Biochemist: The target is AcpK, an acyl carrier protein of polyketide biosynthesis in Actinomycetes, and the binder is a nanobody.

Target sequence: MTAPRPPRGGRAEVERAILAAVAEIVPGVARADITADKHLRDLGADSVDRVEIILSVLDRLGVREPLASFSDLPNIGALTEFLYERMGK

Starting nanobody: QVQLQESGGGLVQAGGSLRLSCAVSGITVSIYNMYWYRQAPGKQRELVAIILNNGQPYYADSAKGRFTISRDNTKNTVYLQMDNLKPEDTAVYYCNAKESNDDYWGQGTQVTVSS

In silico complex, binder last:
Amino acid sequence: MTAPRPPRGGRAEVERAILAAVAEIVPGVARADITADKHLRDLGADSVDRVEIILSVLDRLGVREPLASFSDLPNIGALTEFLYERMGK
Amino acid sequence: QVQLQESGGGLVQAGGSLRLSCAVSGITVSIYNMYWYRQAPGKQRELVAIILNNGQPYYADSAKGRFTISRDNTKNTVYLQMDNLKPEDTAVYYCNAKESNDDYWGQGTQVTVSS
């Protein structure tokens, strides 16, 4: 039996991009710890790591957005919703 | 062909300064986000500083207040000014250029800080 494929696009695509970027950039973070209520700093990402993560996610999703737009987002859930809104354009 | 060539590394006493240079050919540095990474023996490579294509810099907590990333577009060169060096800054330092599908690396330059 195969698991259902996640839908193309949408929040799941954003979530996958964030997971991949965090795994590449912040060593030792367990996938289970990457949850919507966490800020990237809670995963051990310092300020330059967080910039690197956002740049990677923007590239993966093909989203053009200034980095300043991300500075006040309180957690991964907010980041996901923000990016999801930009993908729908 | 794209080439990133780091220089300016060496041996320096704690408290000293070095300026690293990354001379770039085959691409225009102002189009790319430019990065400095470092890797100490037995440790994972870590990001030290970014200068975005728009000129905005960002620094790792370990580098803030001591390191300055900059670029000179007329020389197609990126710099890392490292002040107040500490033994824990000992590493090979790598220059990296990223834009969309492009990810170019230099060969690295050794920095050794003695106590």

How does the starting design sit?

Structural biologist: Every structure and binding effect here is computed, with nothing measured. Numbering runs sequentially along each chain, without an antibody scheme. The nanobody's framework L47 and CDR2 residues I50, L52 and Y58 cover a hydrophobic patch formed by the target's V48, V51 and L67. Around it, the binder makes hydrogen bonds from Y37 to target E52, from Y59 and K64 to target S47, and from D61 to target D46. Binder Q44 rests against target P27.

Biochemist: The first mutant is N33R with two partners: N33->R/N54->D/Y59->M. In CDR1, N33 grazes target L55. In CDR2, N54 has no lasting contact and Y59 has a backbone hydrogen bond to target S47. Is this mutant a stronger binder?

Structural biologist: Yes, it's predicted to be stronger, and it becomes the parent sequence. R33 lies against target L55 and forms a salt bridge with D59. D54 stays free, and M59 only skims target S47 and V48. Binder Y35 takes over from Y37 in bonding to target E52, D61 gains a bond to target S47, and L52 leaves target L67. The salt bridge is a plausible cause, but this mutant alone can't separate the mutations.

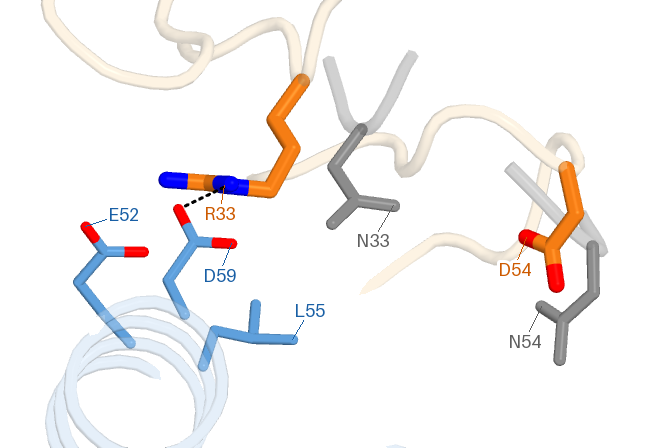
N33->R and N54->D are shown with target E52, L55 and D59, with old side chains gray, new ones orange and target residues blue. Dashes in these pictures mark polar contacts in a single prediction; the description keeps to bonds found in a majority of the models.

Biochemist: Rate R33->N, which removes that arginine from target L55 and D59, as positive, negative or null for affinity.

Structural biologist: Negative, by prediction. Asparagine hardly reaches L55, the salt bridge goes, and target E52 switches back from binder Y35 to Y37. Since D54 and M59 remain, this isolates a contribution from arginine, probably through its reach and charge. R33 stays.

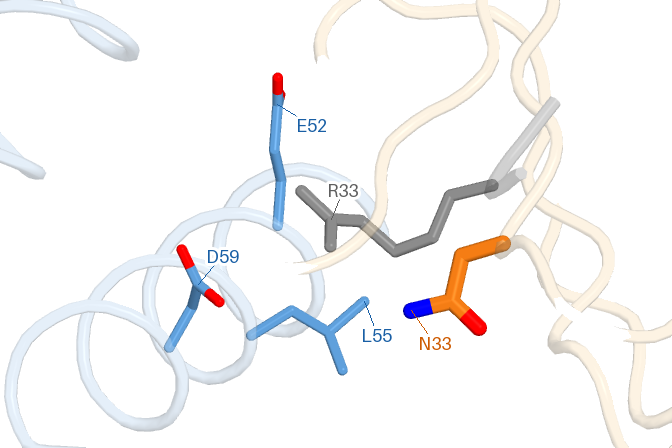
R33->N is shown with target E52, L55 and D59.

Biochemist: Take R33->S/Y35->G/L52->I. Besides the arginine's contacts, CDR1's Y35 presses on and bonds to target E52, and binder L52 leans on target L55. Would this help or hurt the interaction?

Structural biologist: It's expected to hurt badly. No reliable binding arrangement emerges, so there are no new contacts to describe. Shrinking two large CDR1 side chains may strip away the hold on the target helix, though no single mutation can be blamed.

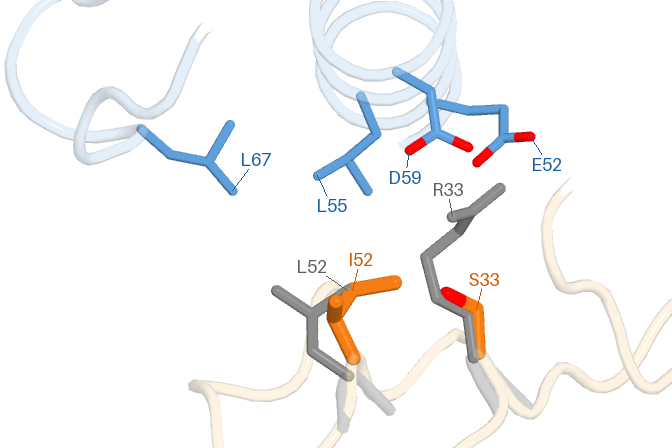
L52->I and R33->S are overlaid on the parent's pose, with target E52, L55, D59 and L67.

Biochemist: V29 in CDR1 has no stable contact with the target. Is V29->I something I'd regret ordering, binding-wise?

Structural biologist: No, it improves predicted binding, and I29 joins the parent sequence. Isoleucine is one carbon larger but makes no stable target contact either, so the contacts don't explain the gain.

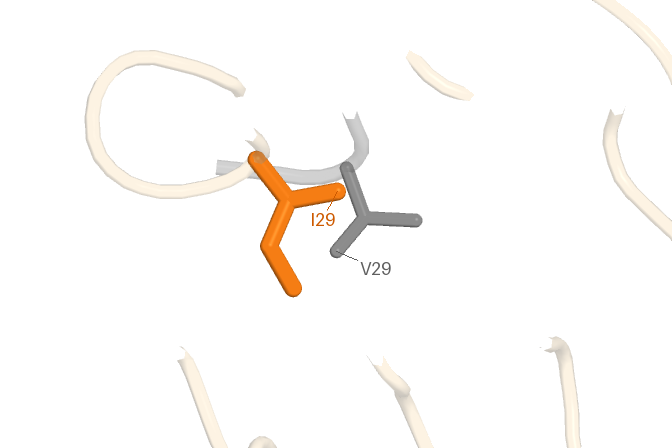
V29->I is shown, with no target residue near enough to draw.

Biochemist: Binder I50 nestles against target V48, V51 and E52. What's the likely effect of I50->T?

Structural biologist: A large computed loss in binding, with no convincing placement of the nanobody. Threonine keeps the branched shape but is smaller and polar, which probably suits the two target valines poorly.

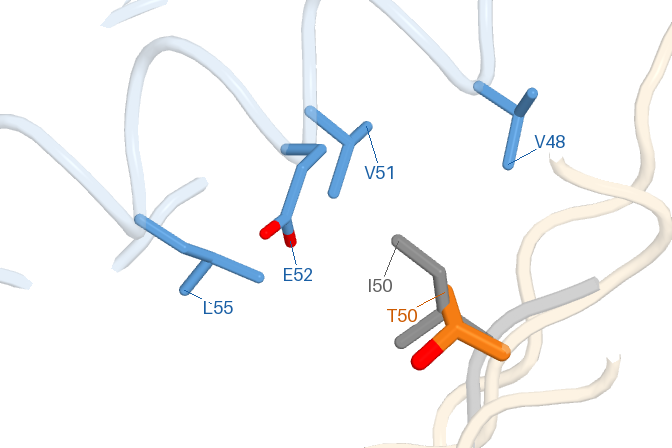
I50->T is overlaid on the parent's pose, with target V48, V51, E52 and L55.

Biochemist: At the same spot, beside those valines and the target's acidic E52, is the I50->R mutant a stronger binder?

Structural biologist: No, it's predicted to be far weaker, and how it would dock is unclear. Arginine could in principle pair with E52, but a long, charged side chain presumably fits badly over the valines. Both substitutions suggest a need for nonpolar packing here.

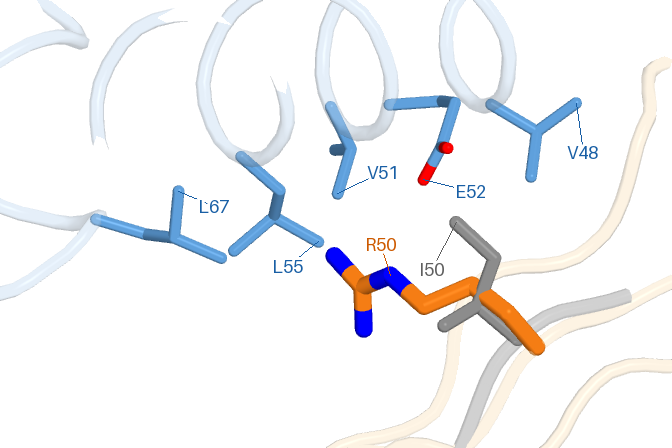
I50->R is overlaid on the parent's pose, with target V48, V51, E52, L55 and L67.

Biochemist: R33->K changes the residue that touches target L55 and pairs with D59 to another positive one. Positive, negative or null for affinity?

Structural biologist: Strongly negative in the modelling. Lysine still lies against L55 but makes no bridge to D59, and target E52 again trades binder Y35 for Y37. Charge alone seems insufficient. Arginine's longer reach and flat guanidinium group, which can donate several hydrogen bonds, may be what the site needs.

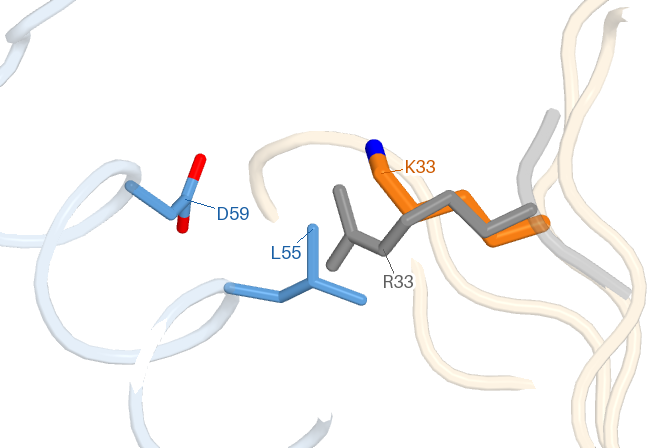
R33->K is shown with target L55 and D59.

Biochemist: I50->N/K98->H/S100->Y changes the isoleucine on the valine patch along with two CDR3 residues. K98 brushes target E52, and S100 brushes target D59. Help or hurt?

Structural biologist: Hurt, severely, according to the prediction, which settles on no trustworthy complex. A polar residue at position 50 could be enough, judging from threonine and arginine, but the CDR3 mutations may contribute too.

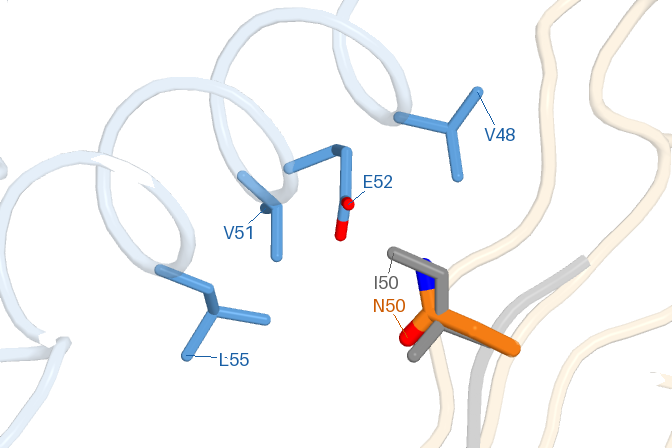
I50->N is overlaid on the parent's pose, with target V48, V51, E52 and L55.

Biochemist: Y58 in CDR2 covers target V51 and L67. Would I regret ordering Y58->I?

Structural biologist: Probably; predicted binding gets much worse. Isoleucine touches target V48 and V51 but gives up L67. Being hydrophobic apparently isn't enough, and I suspect the long aromatic side chain is needed to span that side of the patch.

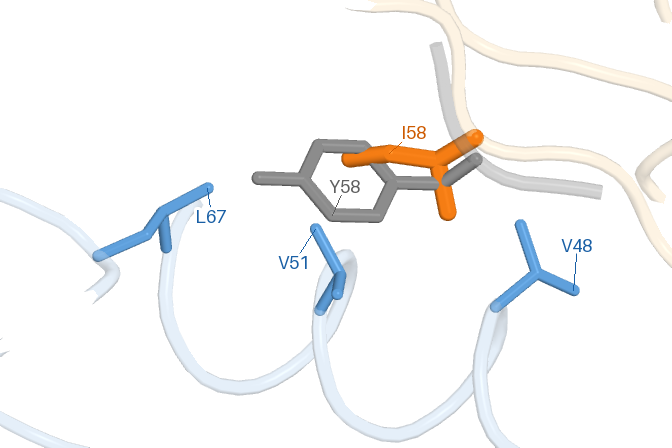
Y58->I is shown with target V48, V51 and L67.

Biochemist: What's the likely effect of S100->D, where the serine just reaches target D59?

Structural biologist: A loss in binding is expected. Aspartate makes no lasting target contact, and although binder A60 now settles against target V48, that doesn't compensate. A negative charge near D59 is plausibly repelled.

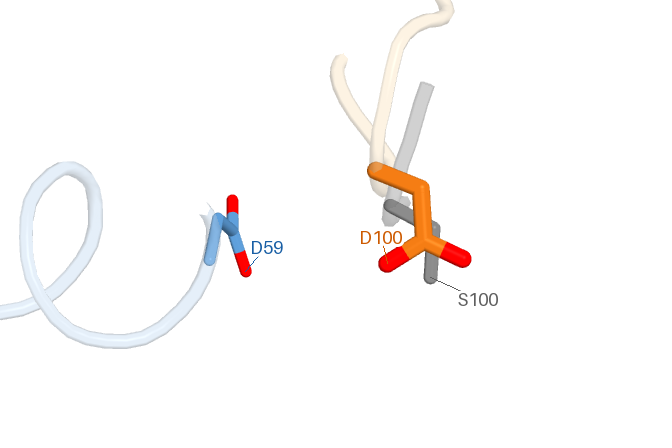
S100->D is shown with target D59.

Biochemist: Back to the arginine on target L55 and D59. Is the R33->Y mutant a stronger binder?

Structural biologist: No, it's computed to be much weaker, without a dependable bound structure. A tyrosine ring might cover a leucine, but it can't form the salt bridge to D59, which is probably what's missing.

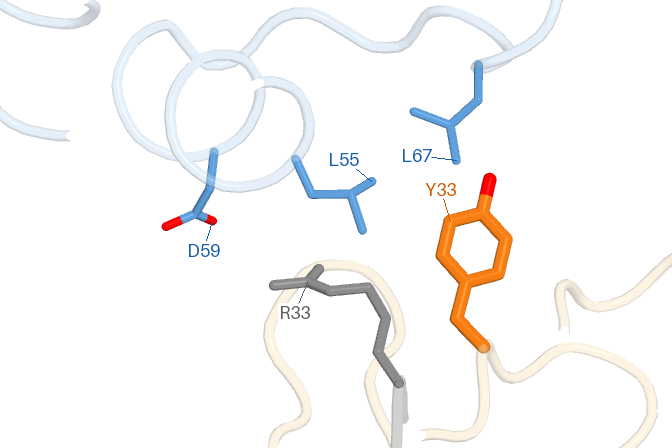
R33->Y is shown with target L55, D59 and L67.

Biochemist: Rate R33->N/Y35->I/K98->S for affinity. It replaces that same arginine, the tyrosine bonded to target E52, and the lysine that lightly touches E52.

Structural biologist: Very negative, going by the prediction, and the nanobody's position is left uncertain. R33->N is already unfavorable alone, so this says little about what positions 35 and 98 prefer individually.

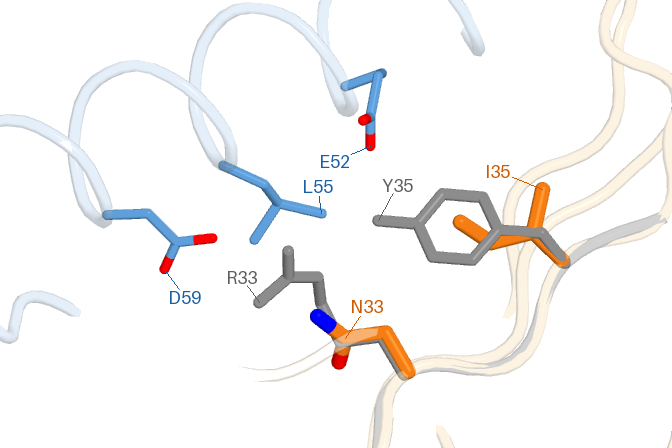
R33->N and Y35->I are overlaid on the parent's pose, with target E52, L55 and D59.

Biochemist: Y35 both presses on target E52 and hydrogen-bonds to it. Would Y35->L alone help or hurt?

Structural biologist: It's predicted to help greatly, and L35 enters the parent sequence. Leucine stays against E52 without the hydrogen bond. Binder R33 now forms a salt bridge with target E52 as well, and binder K98 bridges to target E24 and E52, while D61 loses its bond to target S47. My inference is that the smaller side chain lets the positive groups reach the glutamate, exchanging a neutral hydrogen bond for charge pairs.

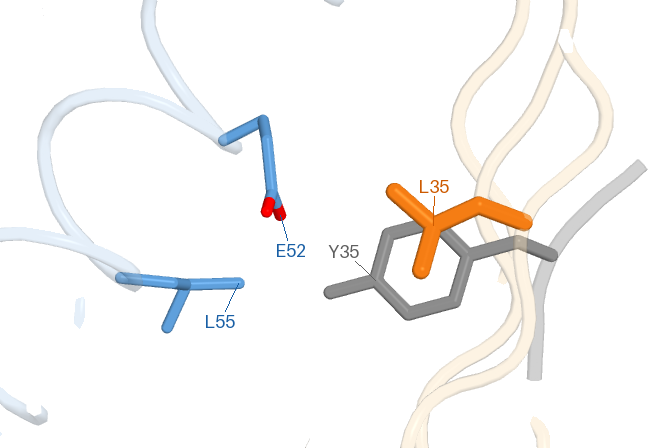
Y35->L is shown with target E52 and L55.

Biochemist: D103 in CDR3 sits near target E24, and both are negative. Is D103->P an order I'd regret?

Structural biologist: Not really; modelled binding is about the same, and the parent sequence keeps D103. Proline removes the like-charge pairing but makes no steady contact of its own. That repulsion may cost little, or proline's rigidity may offset the relief.

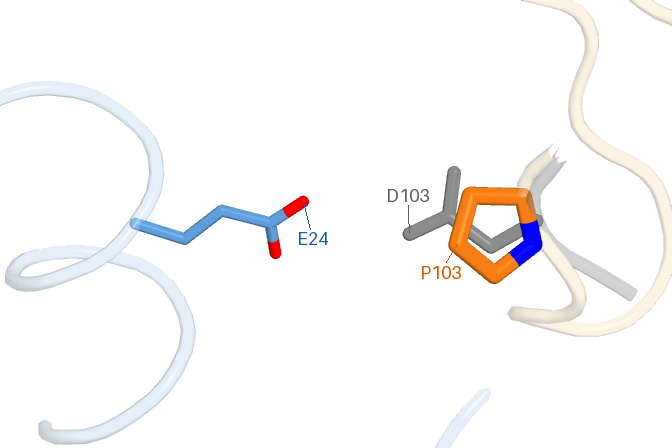
D103->P is shown with target E24.

Biochemist: S100 still skims target D59. What's the likely effect of S100->K?

Structural biologist: No real change is predicted, so serine stays. Lysine ends up near the target's positive R64 and forms no bridge to D59. With target charges of both signs nearby, this position may have little to gain from either aspartate or lysine.

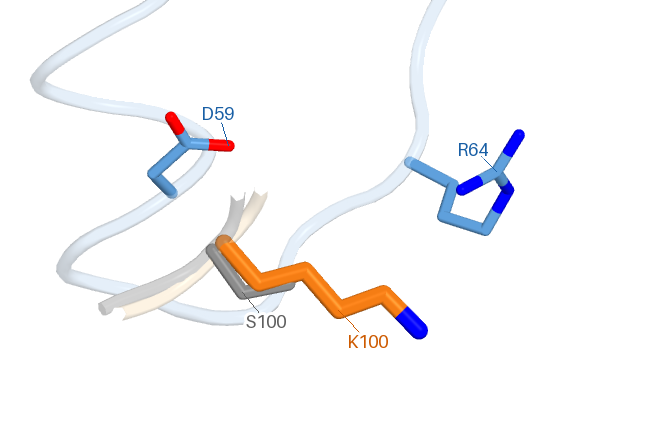
S100->K is shown with target D59 and R64.

Biochemist: L35 rests on target E52. Is the L35->V mutant a stronger binder?

Structural biologist: No, it's expected to be weaker, and leucine stays. Valine scarcely reaches E52, and binder K98 loses its bridge to target E24. Position 35 seems sensitive to size, with tyrosine crowding the site and valine underfilling it.

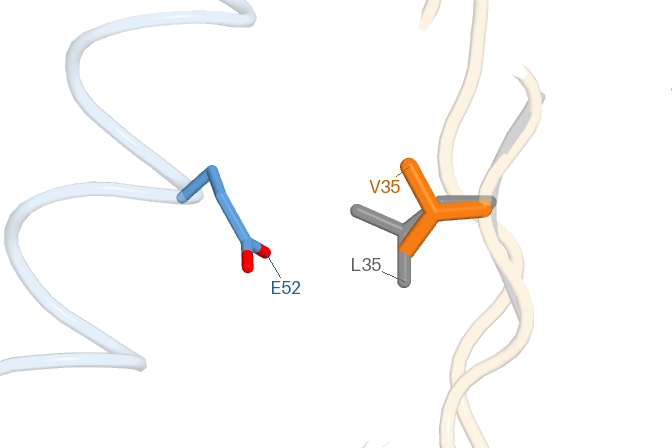
L35->V is shown with target E52.

Biochemist: And D103->E, at the aspartate near target E24: positive, negative or null?

Structural biologist: Null, most likely, on the computed result. Glutamate leaves the same negative charge near E24, and the parent sequence is unchanged. Together with proline, it suggests a tolerant position.

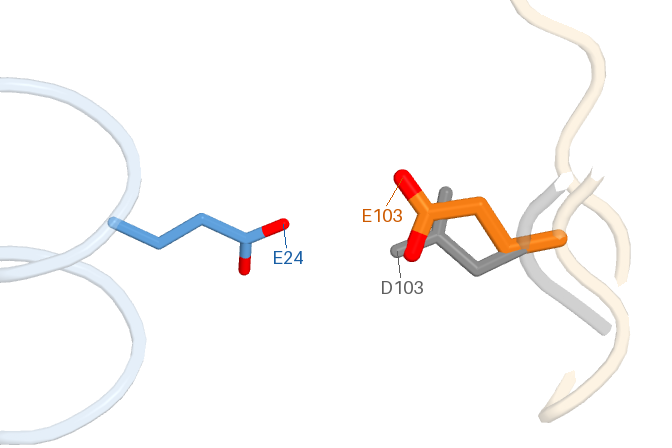
D103->E is shown with target E24.

Biochemist: Which design comes out best overall?

Structural biologist: The one carrying V29->I/N33->R/Y35->L/N54->D/Y59->M. Its predicted binding is far better than the starting design's, and its interface is modelled with confidence.

Final nanobody: QVQLQESGGGLVQAGGSLRLSCAVSGITISIYRMLWYRQAPGKQRELVAIILNDGQPYMADSAKGRFTISRDNTKNTVYLQMDNLKPEDTAVYYCNAKESNDDYWGQGTQVTVSS

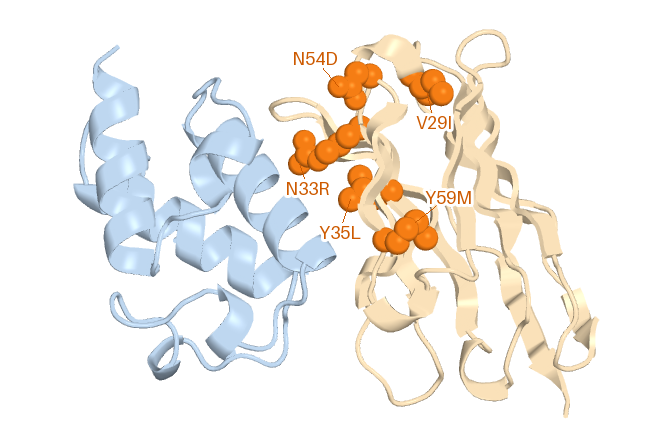
The whole final complex is shown with the target pale blue, the binder pale orange and the side chains that differ from the start as orange spheres.

Biochemist: So what does this target want from a binder?

Structural biologist: The predictions favor nonpolar cover for the target's V48, V51 and L67, with positive side chains reaching its nearby acids. Binder L47, a branched hydrophobic I50 and an aromatic Y58 supply the cover. Arginine at 33 lies across target L55 and pairs with E52 and D59, while binder K98 pairs with target E24 and E52. A midsized leucine at 35 appears to let that network form. Isoleucine at 29 is favored for unclear reasons, D54 and M59 have no separate evidence, and position 103 tolerates the changes tried.

The predictions argue against polar or charged residues at 50, against trading the ring at 58 for isoleucine, and against an acid at 100. They also disfavor tyrosine or valine in place of L35, and every replacement tried for R33, even lysine.